Shaping a minibinder against the amidase effector Tae4

The binder covers a surface where a short helix lies beside several strands, presenting tryptophan, leucine and isoleucine side chains among polar and acidic neighbors. This surface belongs to amidase effector protein 4 (Tae4) of the type VI secretion system of Pseudomonadota.

Target sequence: MAAALRSSWGTRDFGWSGTGSAPKAASGVQGIICFMNIPGFGGQGHIDLWDKDHAIGSAYWNAGTIWLWRLS

Starting minibinder, 73 residues: SDSDDASALDLFRALVALAIAANRDDLEKAKKFVKDLIRKLERNPGFSPEEVAEGKRWAYRAAREHGVDLPES

Predicted starting complex, target first:
């Protein structure tokens, strides 16, 4: 997942280490969000769409690494 | 050799499907997300022209099958 993201979608616009909640910087952004190193996922990440204040699918704010790319 | 990971194009297709499925009650939002995803695909040098063409064909087909009217451009 991570290698495909880096090679295909370029440098992320935002990056964080998960602390249990959505960072304020994500507020108002519409984008592609990726949660990596999620406890219990066995190395598999989760990719989703972020719509200003929520993931339209699922969010994993306990992930070790979280990337966000703006769509607009 | 341990490349069981989803391809970049697989990830694109998953995001298009999610935009449509999660927004079935708001087709304008689904349309906006799919349009923006296609633009991201087209503008990213990490995708070959063949991958871009395939991803777009898939996205337009998926949108049509679910009533999401995408402009041709």
């Amino acid at each position: 997942m991570a290698a495909a993201l880096r090679s295909s979608w370029g440098t992320r616009d935002f990056g964080w280490s998960g602390t249990g909640s959505a960072p304020k910087a994500a507020s108002g952004v519409q984008g592609i969000i990726c949660f990596m190193n999620i406890p219990g996922f066995g190395g598999q990440g989760h990719i989703d769409l972020w719509d200003k204040d929520h993931a339209i699918g699922s969010a994993y704010w306990n992930a070790g690494t979280i990337w966000l790319w703006r769509l607009s | 050799s341990d490349s069981d990971d989803a391809s970049a194009l697989d990830l694109f297709r998953a995001l298009v499907a999610l935009a449509i499925a999660a927004n079935r009650d708001d087709l304008e939002k689904a349309k906006k997300f799919v349009k923006d995803l296609i633009r991201k695909l087209e503008r990213n040098p990490g995708f070959s022209p063949e991958e871009v063409a395939e991803g777009k064909r898939w996205a337009y087909r998926a949108a049509r099958e679910h009533g999401v009217d995408l402009p041709e451009s």

Every structure and every effect on binding here is computed, not measured. The binder meets the target with its first two helices and the loop after them. Each candidate alters the working design, the best so far, and its substitutions carry forward only where stated. Substituted residues are the binder's, and the residues they touch are the target's.

1. Q: Binder Leu11 touches target Leu5 and Ile47, Phe33 lies against Leu49, Asp51 and Leu71, and Asn44 meets Trp9 and hydrogen-bonds to Ser8. Do Leu11→Ala, Phe33→Trp and Asn44→Ser weaken the interaction? A: No, the predicted interaction tightens, and all three carry forward. Trp33 adds target Gln30 and Ile56, while Ala11 keeps Ile47 and Ser44 keeps Trp9. The broader ring may cover the strands better, though its contribution is not isolated.

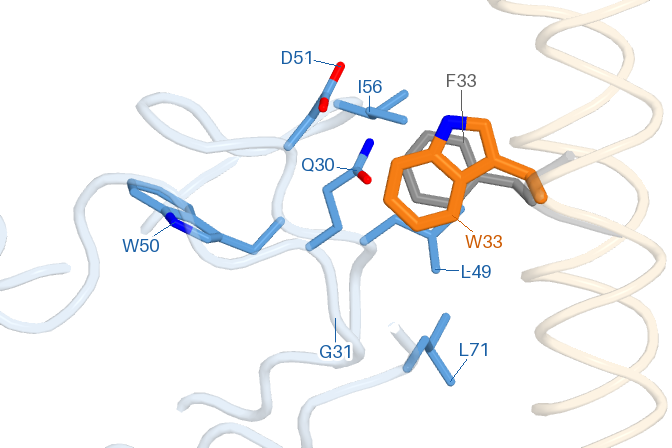
Phe33→Trp, with the old side chain gray, the new one orange, and target residues including Gln30, Leu49 and Ile56 blue. Each close-up shows one of several predicted models, with close polar atoms joined by dashes; only those that persist from model to model count as bonds in the text.

2. Q: In the first helix, Leu15 nestles among target Ile32, Ile47, Asp48 and Leu49, Ala19 grazes Leu49, and Ala6 has no lasting partner. How do Ala6→Asn, Leu15→Glu and Ala19→Gly change binding? A: They sharply erode predicted binding, and no reliable bound arrangement emerges. Burying a charge in a greasy patch is a likely cost, and glycine may loosen the helix.

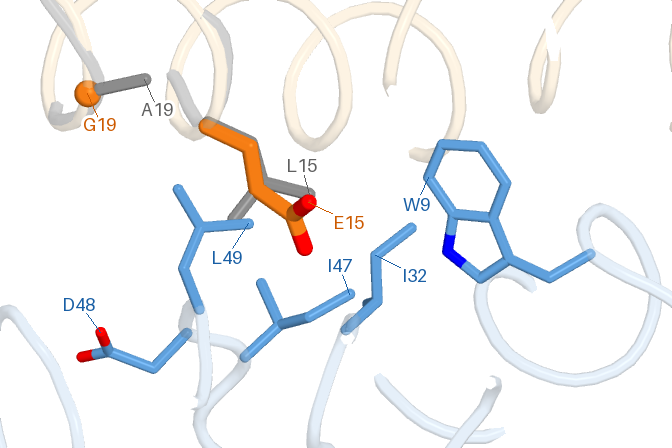
Leu15→Glu and Ala19→Gly, overlaid on the working design's pose near target Ile32, Ile47 and Leu49.

3. Q: In the second helix, Asp36 touches target Leu71, while Lys40 lies along Trp9, Trp69 and Leu71 and hydrogen-bonds to Trp9's backbone. Would Asp36→Met with Lys40→Thr be an upgrade? A: No, a predicted downgrade. Met36 adds target Ser72, but Thr40 loses Trp69 and the hydrogen bond, perhaps because it lacks lysine's reach.

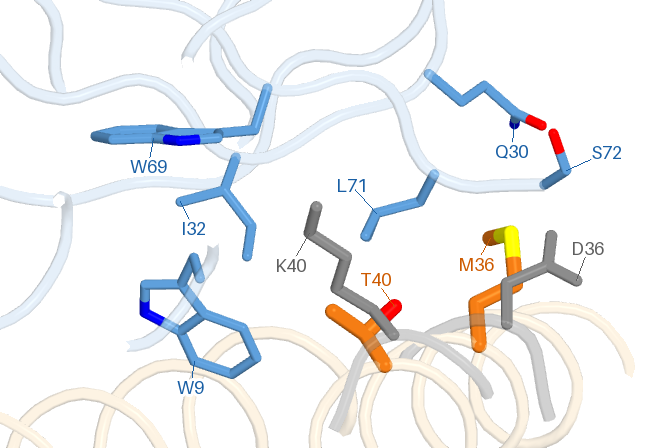
Lys40→Thr and Asp36→Met beside target Trp9, Trp69, Leu71 and Ser72.

4. Q: Binder Leu18 rests on target Leu49 and Ile56, and Ala22 brushes Ile56. Would Leu18→Gln and Ala22→His compromise the hold? A: Yes, the modelled hold loosens. Gln18 trades its nonpolar contacts for a hydrogen bond to target Asp48, and His22 settles against Ile56. A neutral hydrogen bond may not repay the lost packing.

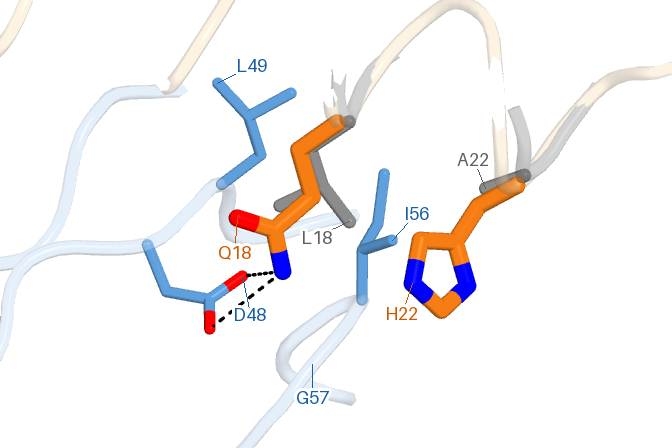
Leu18→Gln and Ala22→His near target Asp48, Leu49 and Ile56.

5. Q: Binder Ala8 skims target Leu5 and Ser8, while Phe12 and Ser44 touch Trp9. After Ala8→Tyr, Phe12→Met and Ser44→Val, how well does the candidate bind? A: About as well as before, by prediction. Met12 and Val44 still meet target Trp9, and Tyr8 only grazes Ser8, suggesting some freedom in how this helix is covered.

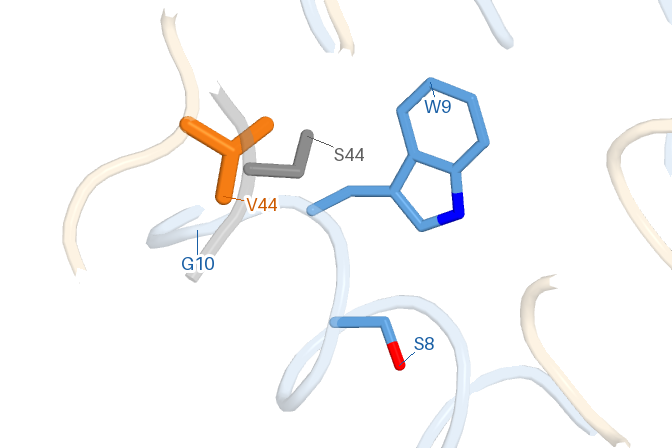
Ser44→Val beside target Ser8, Trp9 and Gly10.

6. Q: Binder Trp33 spans target Gln30, Leu49, Asp51, Ile56 and Leu71, Leu37 meets Ile32, Leu49 and Leu71, and Ser44 touches Trp9. What would you expect from Trp33→Ser, Leu37→Ile and Ser44→Met? A: Much weaker predicted binding, with no dependable placement of the binder. Removing the large ring while reshaping its neighbor plausibly hollows out the interface.

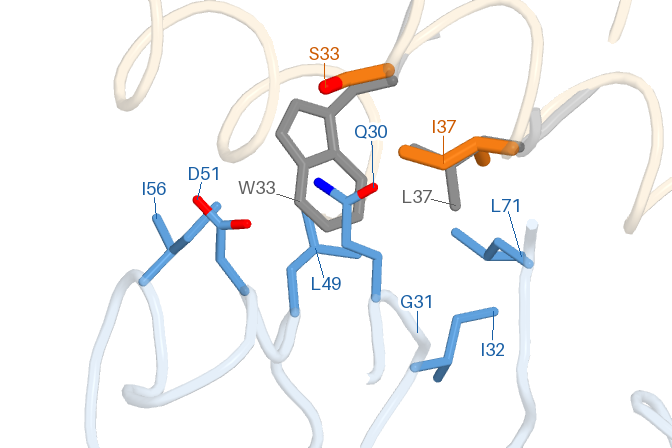
Trp33→Ser and Leu37→Ile, overlaid on the working design's pose near target Ile32, Leu49 and Leu71.

7. Q: Binder Leu15 sits among target Ile32, Ile47, Asp48 and Leu49, Lys32 brushes Gln30 and Ser72, and Gly46 shares a backbone hydrogen bond with Ser8. Do Leu15→Phe, Lys32→Glu and Gly46→Glu weaken the interaction? A: Yes, the computed interaction weakens greatly. The binder shifts, with Phe15 on target Leu5, Trp9 and Ile32. Glu32 finds no stable partner, and Glu46 loses the backbone bond. The ring may be too bulky for leucine's niche.

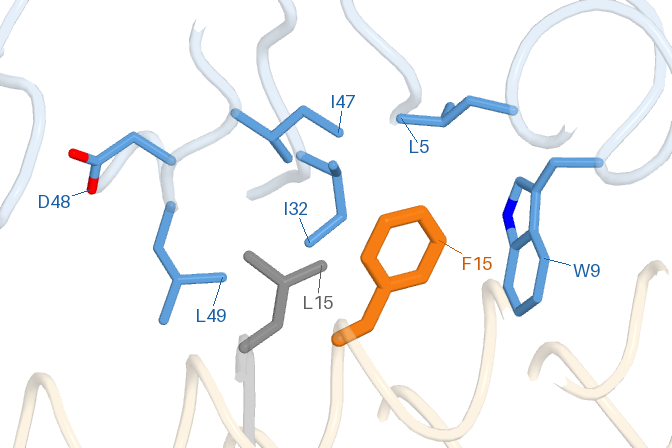
Leu15→Phe among target Leu5, Trp9, Ile32 and Ile47.

8. Q: Near the binder's amino terminus, Asp5 and Ser7 make no lasting contact. How do Asp5→Ser and Ser7→Met change binding? A: They boost predicted binding, and both join the working design. Met7 reaches target Met1 and Ala4, Ser5 grazes Ser8, and binder Lys32 now hydrogen-bonds to Gln30 and Ser72. Extending nonpolar contact along the target's helix may explain the gain.

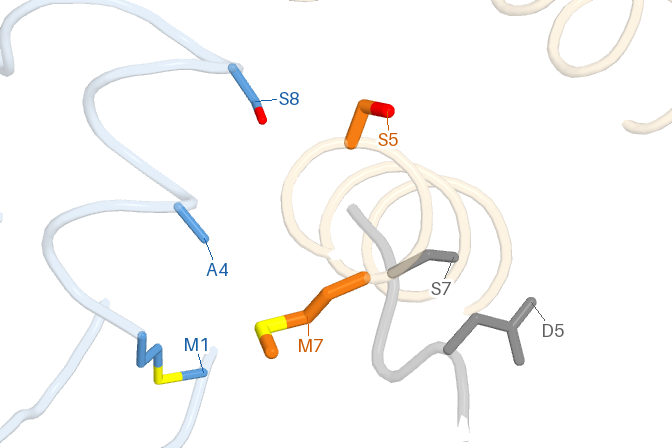
Ser7→Met and Asp5→Ser near target Met1, Ala4 and Ser8.

9. Q: Binder Asp4 touches target Ala4, Leu18 meets Leu49 and Ile56, and Ser44 meets Trp9. Would Asp4→Glu, Leu18→Ile and Ser44→Ala be an upgrade? A: No, a computed downgrade. Those contacts survive, Glu4 hydrogen-bonds to target Ser7, and Ile18 adds Asp48, while binder Lys32 loses its hydrogen bonds. The contacts give no clear cause.

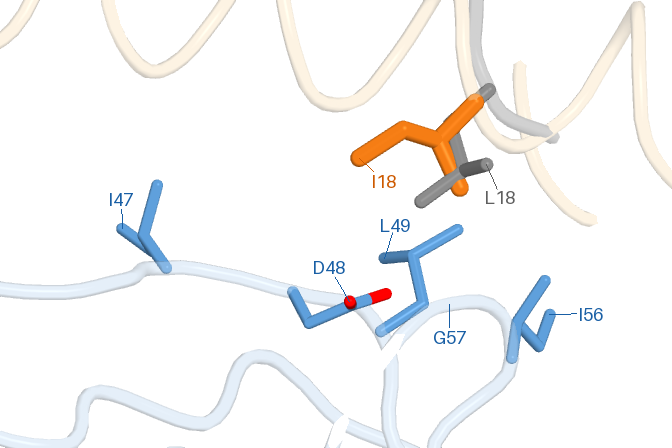
Leu18→Ile beside target Ile47, Asp48, Leu49 and Ile56.

10. Q: Binder Ala8 skims target Ser8 and Trp9, Leu18 rests on Leu49 and Ile56, and Asp36 touches Leu71. Would Ala8→Leu, Leu18→Ile and Asp36→Ser compromise the hold? A: Yes, the predicted hold suffers badly. Leu8 presses on target Ala4, Leu5 and Ser8, Ile18 adds Asp48, and Ser36 keeps Leu71. Binder Lys32 again loses its bonds. Isoleucine, branched close to the backbone, may suit this helix poorly, and Leu8 may crowd the target.

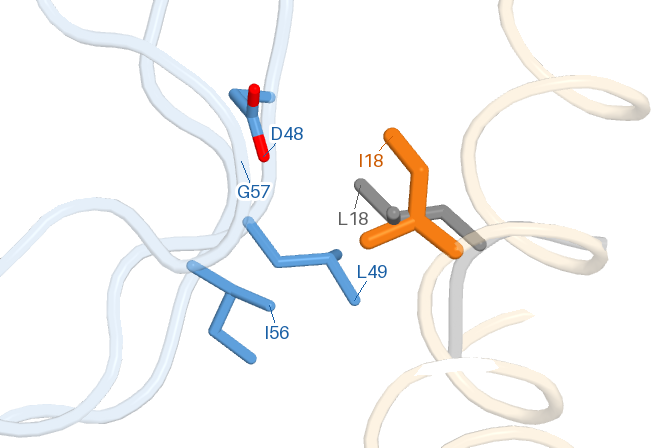
Leu18→Ile near target Asp48, Leu49, Ile56 and Gly57.

11. Q: Binder Asp4 touches target Ala4, Lys32 hydrogen-bonds to Gln30 and Ser72, and Leu41 has no regular partner. After Asp4→Leu, Lys32→Tyr and Leu41→Ile, how well does the candidate bind? A: It is expected to bind less well. Leu4 adds target Ala3 and Ile41 grazes Trp9, but Tyr32 makes no lasting contact. Any of the three could be responsible.

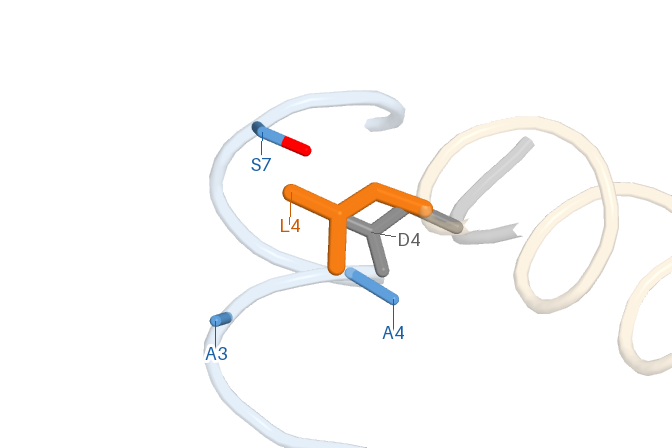
Asp4→Leu beside target Ala3, Ala4 and Ser7.

12. Q: Binder Ala11 touches target Ile47, Leu18 meets Leu49 and Ile56, and Gly46 bonds to Ser8's backbone. What would you expect from Ala11→Leu, Leu18→Phe and Gly46→Tyr? A: A large drop in predicted binding. Leu11 keeps target Ile47, Phe18 exchanges Leu49 for Asp48 and Gly57, and Tyr46 lies against Ser7, Ser8 and Gly10 without the backbone bond. The loop may need glycine's flexibility, and the ring at 18 may fit poorly.

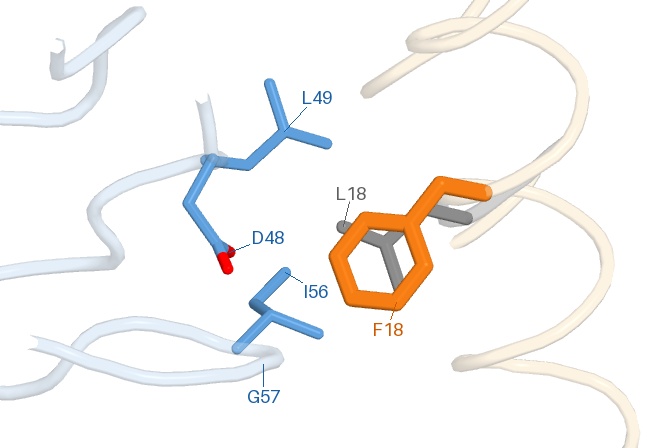
Leu18→Phe near target Asp48, Leu49, Ile56 and Gly57.

13. Q: Binder Phe12 now only brushes target Trp9, and Asp36 touches Leu71. Do Phe12→Leu and Asp36→Ala weaken the interaction? A: No, the modelled interaction is essentially unaffected. Binder Leu12 and Ala8 settle against target Trp9, and Ala36 keeps Leu71. Binder Lys32 loses its hydrogen bonds here too, so their loss alone seems unlikely to explain the earlier setbacks.

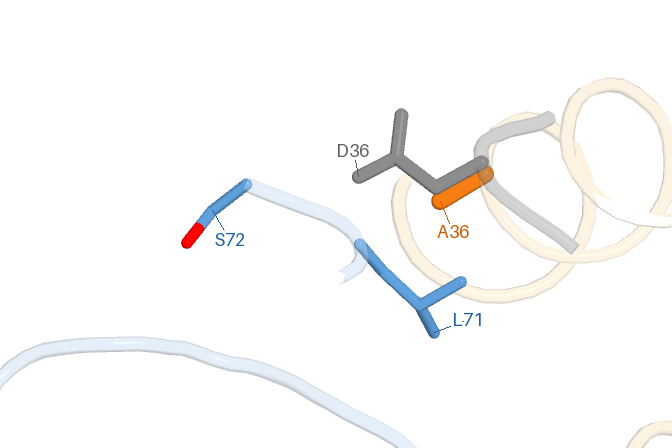
Asp36→Ala beside target Leu71 and Ser72.

14. Q: Binder Trp33 covers target Gln30, Leu49, Asp51, Ile56 and Leu71, while Leu41 lacks a consistent contact. How do Trp33→Tyr and Leu41→Glu change binding? A: They severely erode predicted binding. Tyr33 keeps those partners and adds hydrogen bonds to Gln30 and Asp51, and Glu41 grazes Trp9, so the contacts do not explain the drop. A charge at 41 might disturb the binder's own packing.

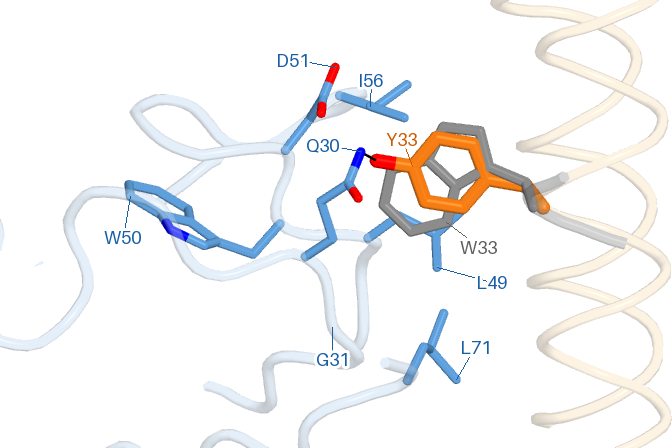
Trp33→Tyr among target Gln30, Leu49, Asp51 and Leu71.

15. Q: Binder Phe12 skims target Trp9, Leu18 rests on Leu49 and Ile56, and Leu70, in a loop, has no stable contact. Would Phe12→Leu, Leu18→Lys and Leu70→Val be an upgrade? A: Yes, a predicted upgrade, and all three carry forward. Lys18 keeps target Ile56 and forms a salt bridge with Asp48. Leu12 lies against Trp9, to which binder Ala8's backbone now hydrogen-bonds. Lysine plausibly suits this mixed patch, with a nonpolar stem for isoleucine and a positive tip for aspartate, though its effect is not isolated.

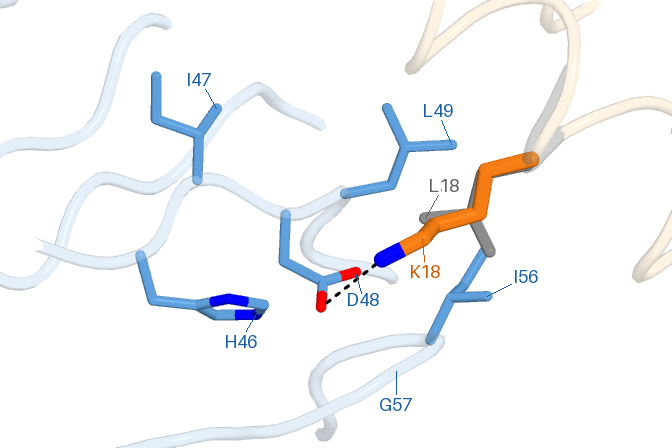
Leu18→Lys beside target Asp48, Leu49 and Ile56.

16. Q: Binder Lys18 pairs with target Asp48 and touches Ile56, Ala19 grazes Leu49, and Lys40 meets Trp9, Trp69 and Leu71. Would Lys18→Trp, Ala19→Asn and Lys40→Leu compromise the hold? A: Yes, the computed hold is far weaker. Trp18 has a hydrogen bond in place of the salt bridge, Asn19 still grazes Leu49, and Leu40 loses Trp69 and the bond to Trp9's backbone. Losing both long, charged side chains is a likely cause.

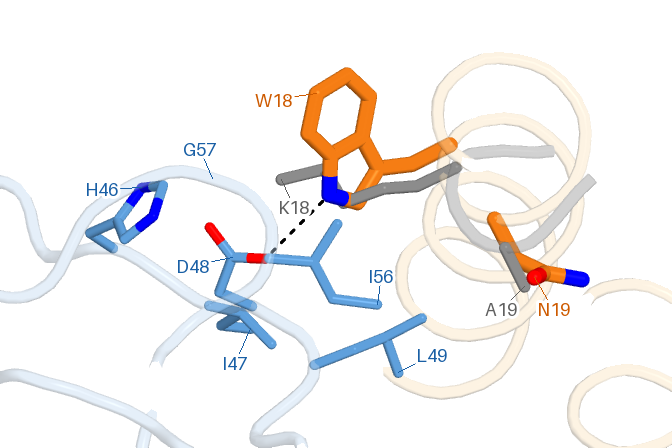
Lys18→Trp and Ala19→Asn near target Asp48, Leu49 and Ile56.

17. Q: Binder Ala8 touches and hydrogen-bonds to target Trp9, Leu15 sits among Ile32, Ile47, Asp48 and Leu49, and Ala22 brushes Ile56. After Ala8→Gly, Leu15→Gln and Ala22→Gly, how well does the candidate bind? A: Far less well, by prediction, and its position on the target is uncertain. Even an uncharged polar group may be unwelcome at 15, and the glycines may destabilize the helix.

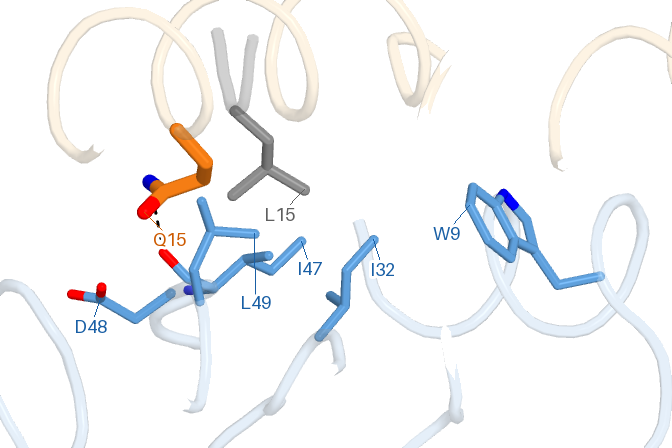
Leu15→Gln, overlaid on the working design's pose near target Ile32, Ile47 and Leu49.

The best design overall is candidate 15, which also carries the substitutions of candidates 1 and 8. Its interface is modelled with confidence, and it is predicted to bind far better than the starting design.

Final sequence: SDSDSAMALDALRALVAKAIAANRDDLEKAKKWVKDLIRKLERSPGFSPEEVAEGKRWAYRAAREHGVDVPES

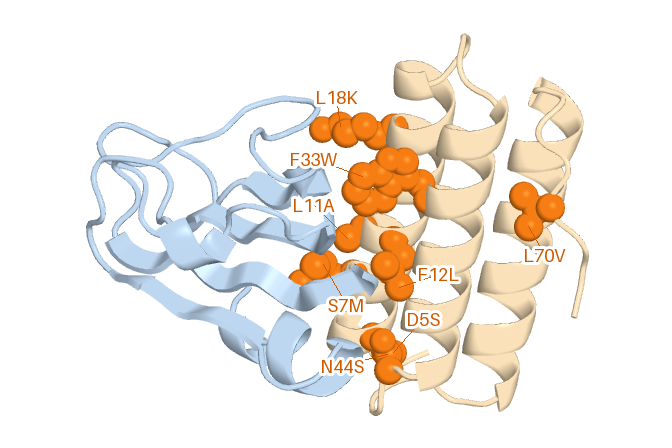
The final complex, with the target pale blue, the binder pale orange, and side chains that differ from the start as orange spheres.

Because the substitutions come in groups, what this target wants at each position is an inference. The predictions favor a nonpolar center of binder Leu15, Trp33 and Leu37 over target Ile32, Ile47, Leu49 and Leu71. Around it they favor lysines, with binder Lys18 at target Asp48 and Lys40 along Trp9 and Trp69. Binder Lys29, never varied, pairs with target Asp51. Along the target's helix, they favor binder Met7 near Leu5, compact residues at 8, 11 and 44 with Leu12 around Trp9, and Gly46 bonded to Ser8's backbone. Binder positions 12 and 44 appear to allow some variety.

The predictions disfavor candidates with polar or aromatic residues at binder position 15, smaller side chains at 33 or 40, rings, isoleucine or glutamine at 18, a side chain at 46, or new glycines in the first helix.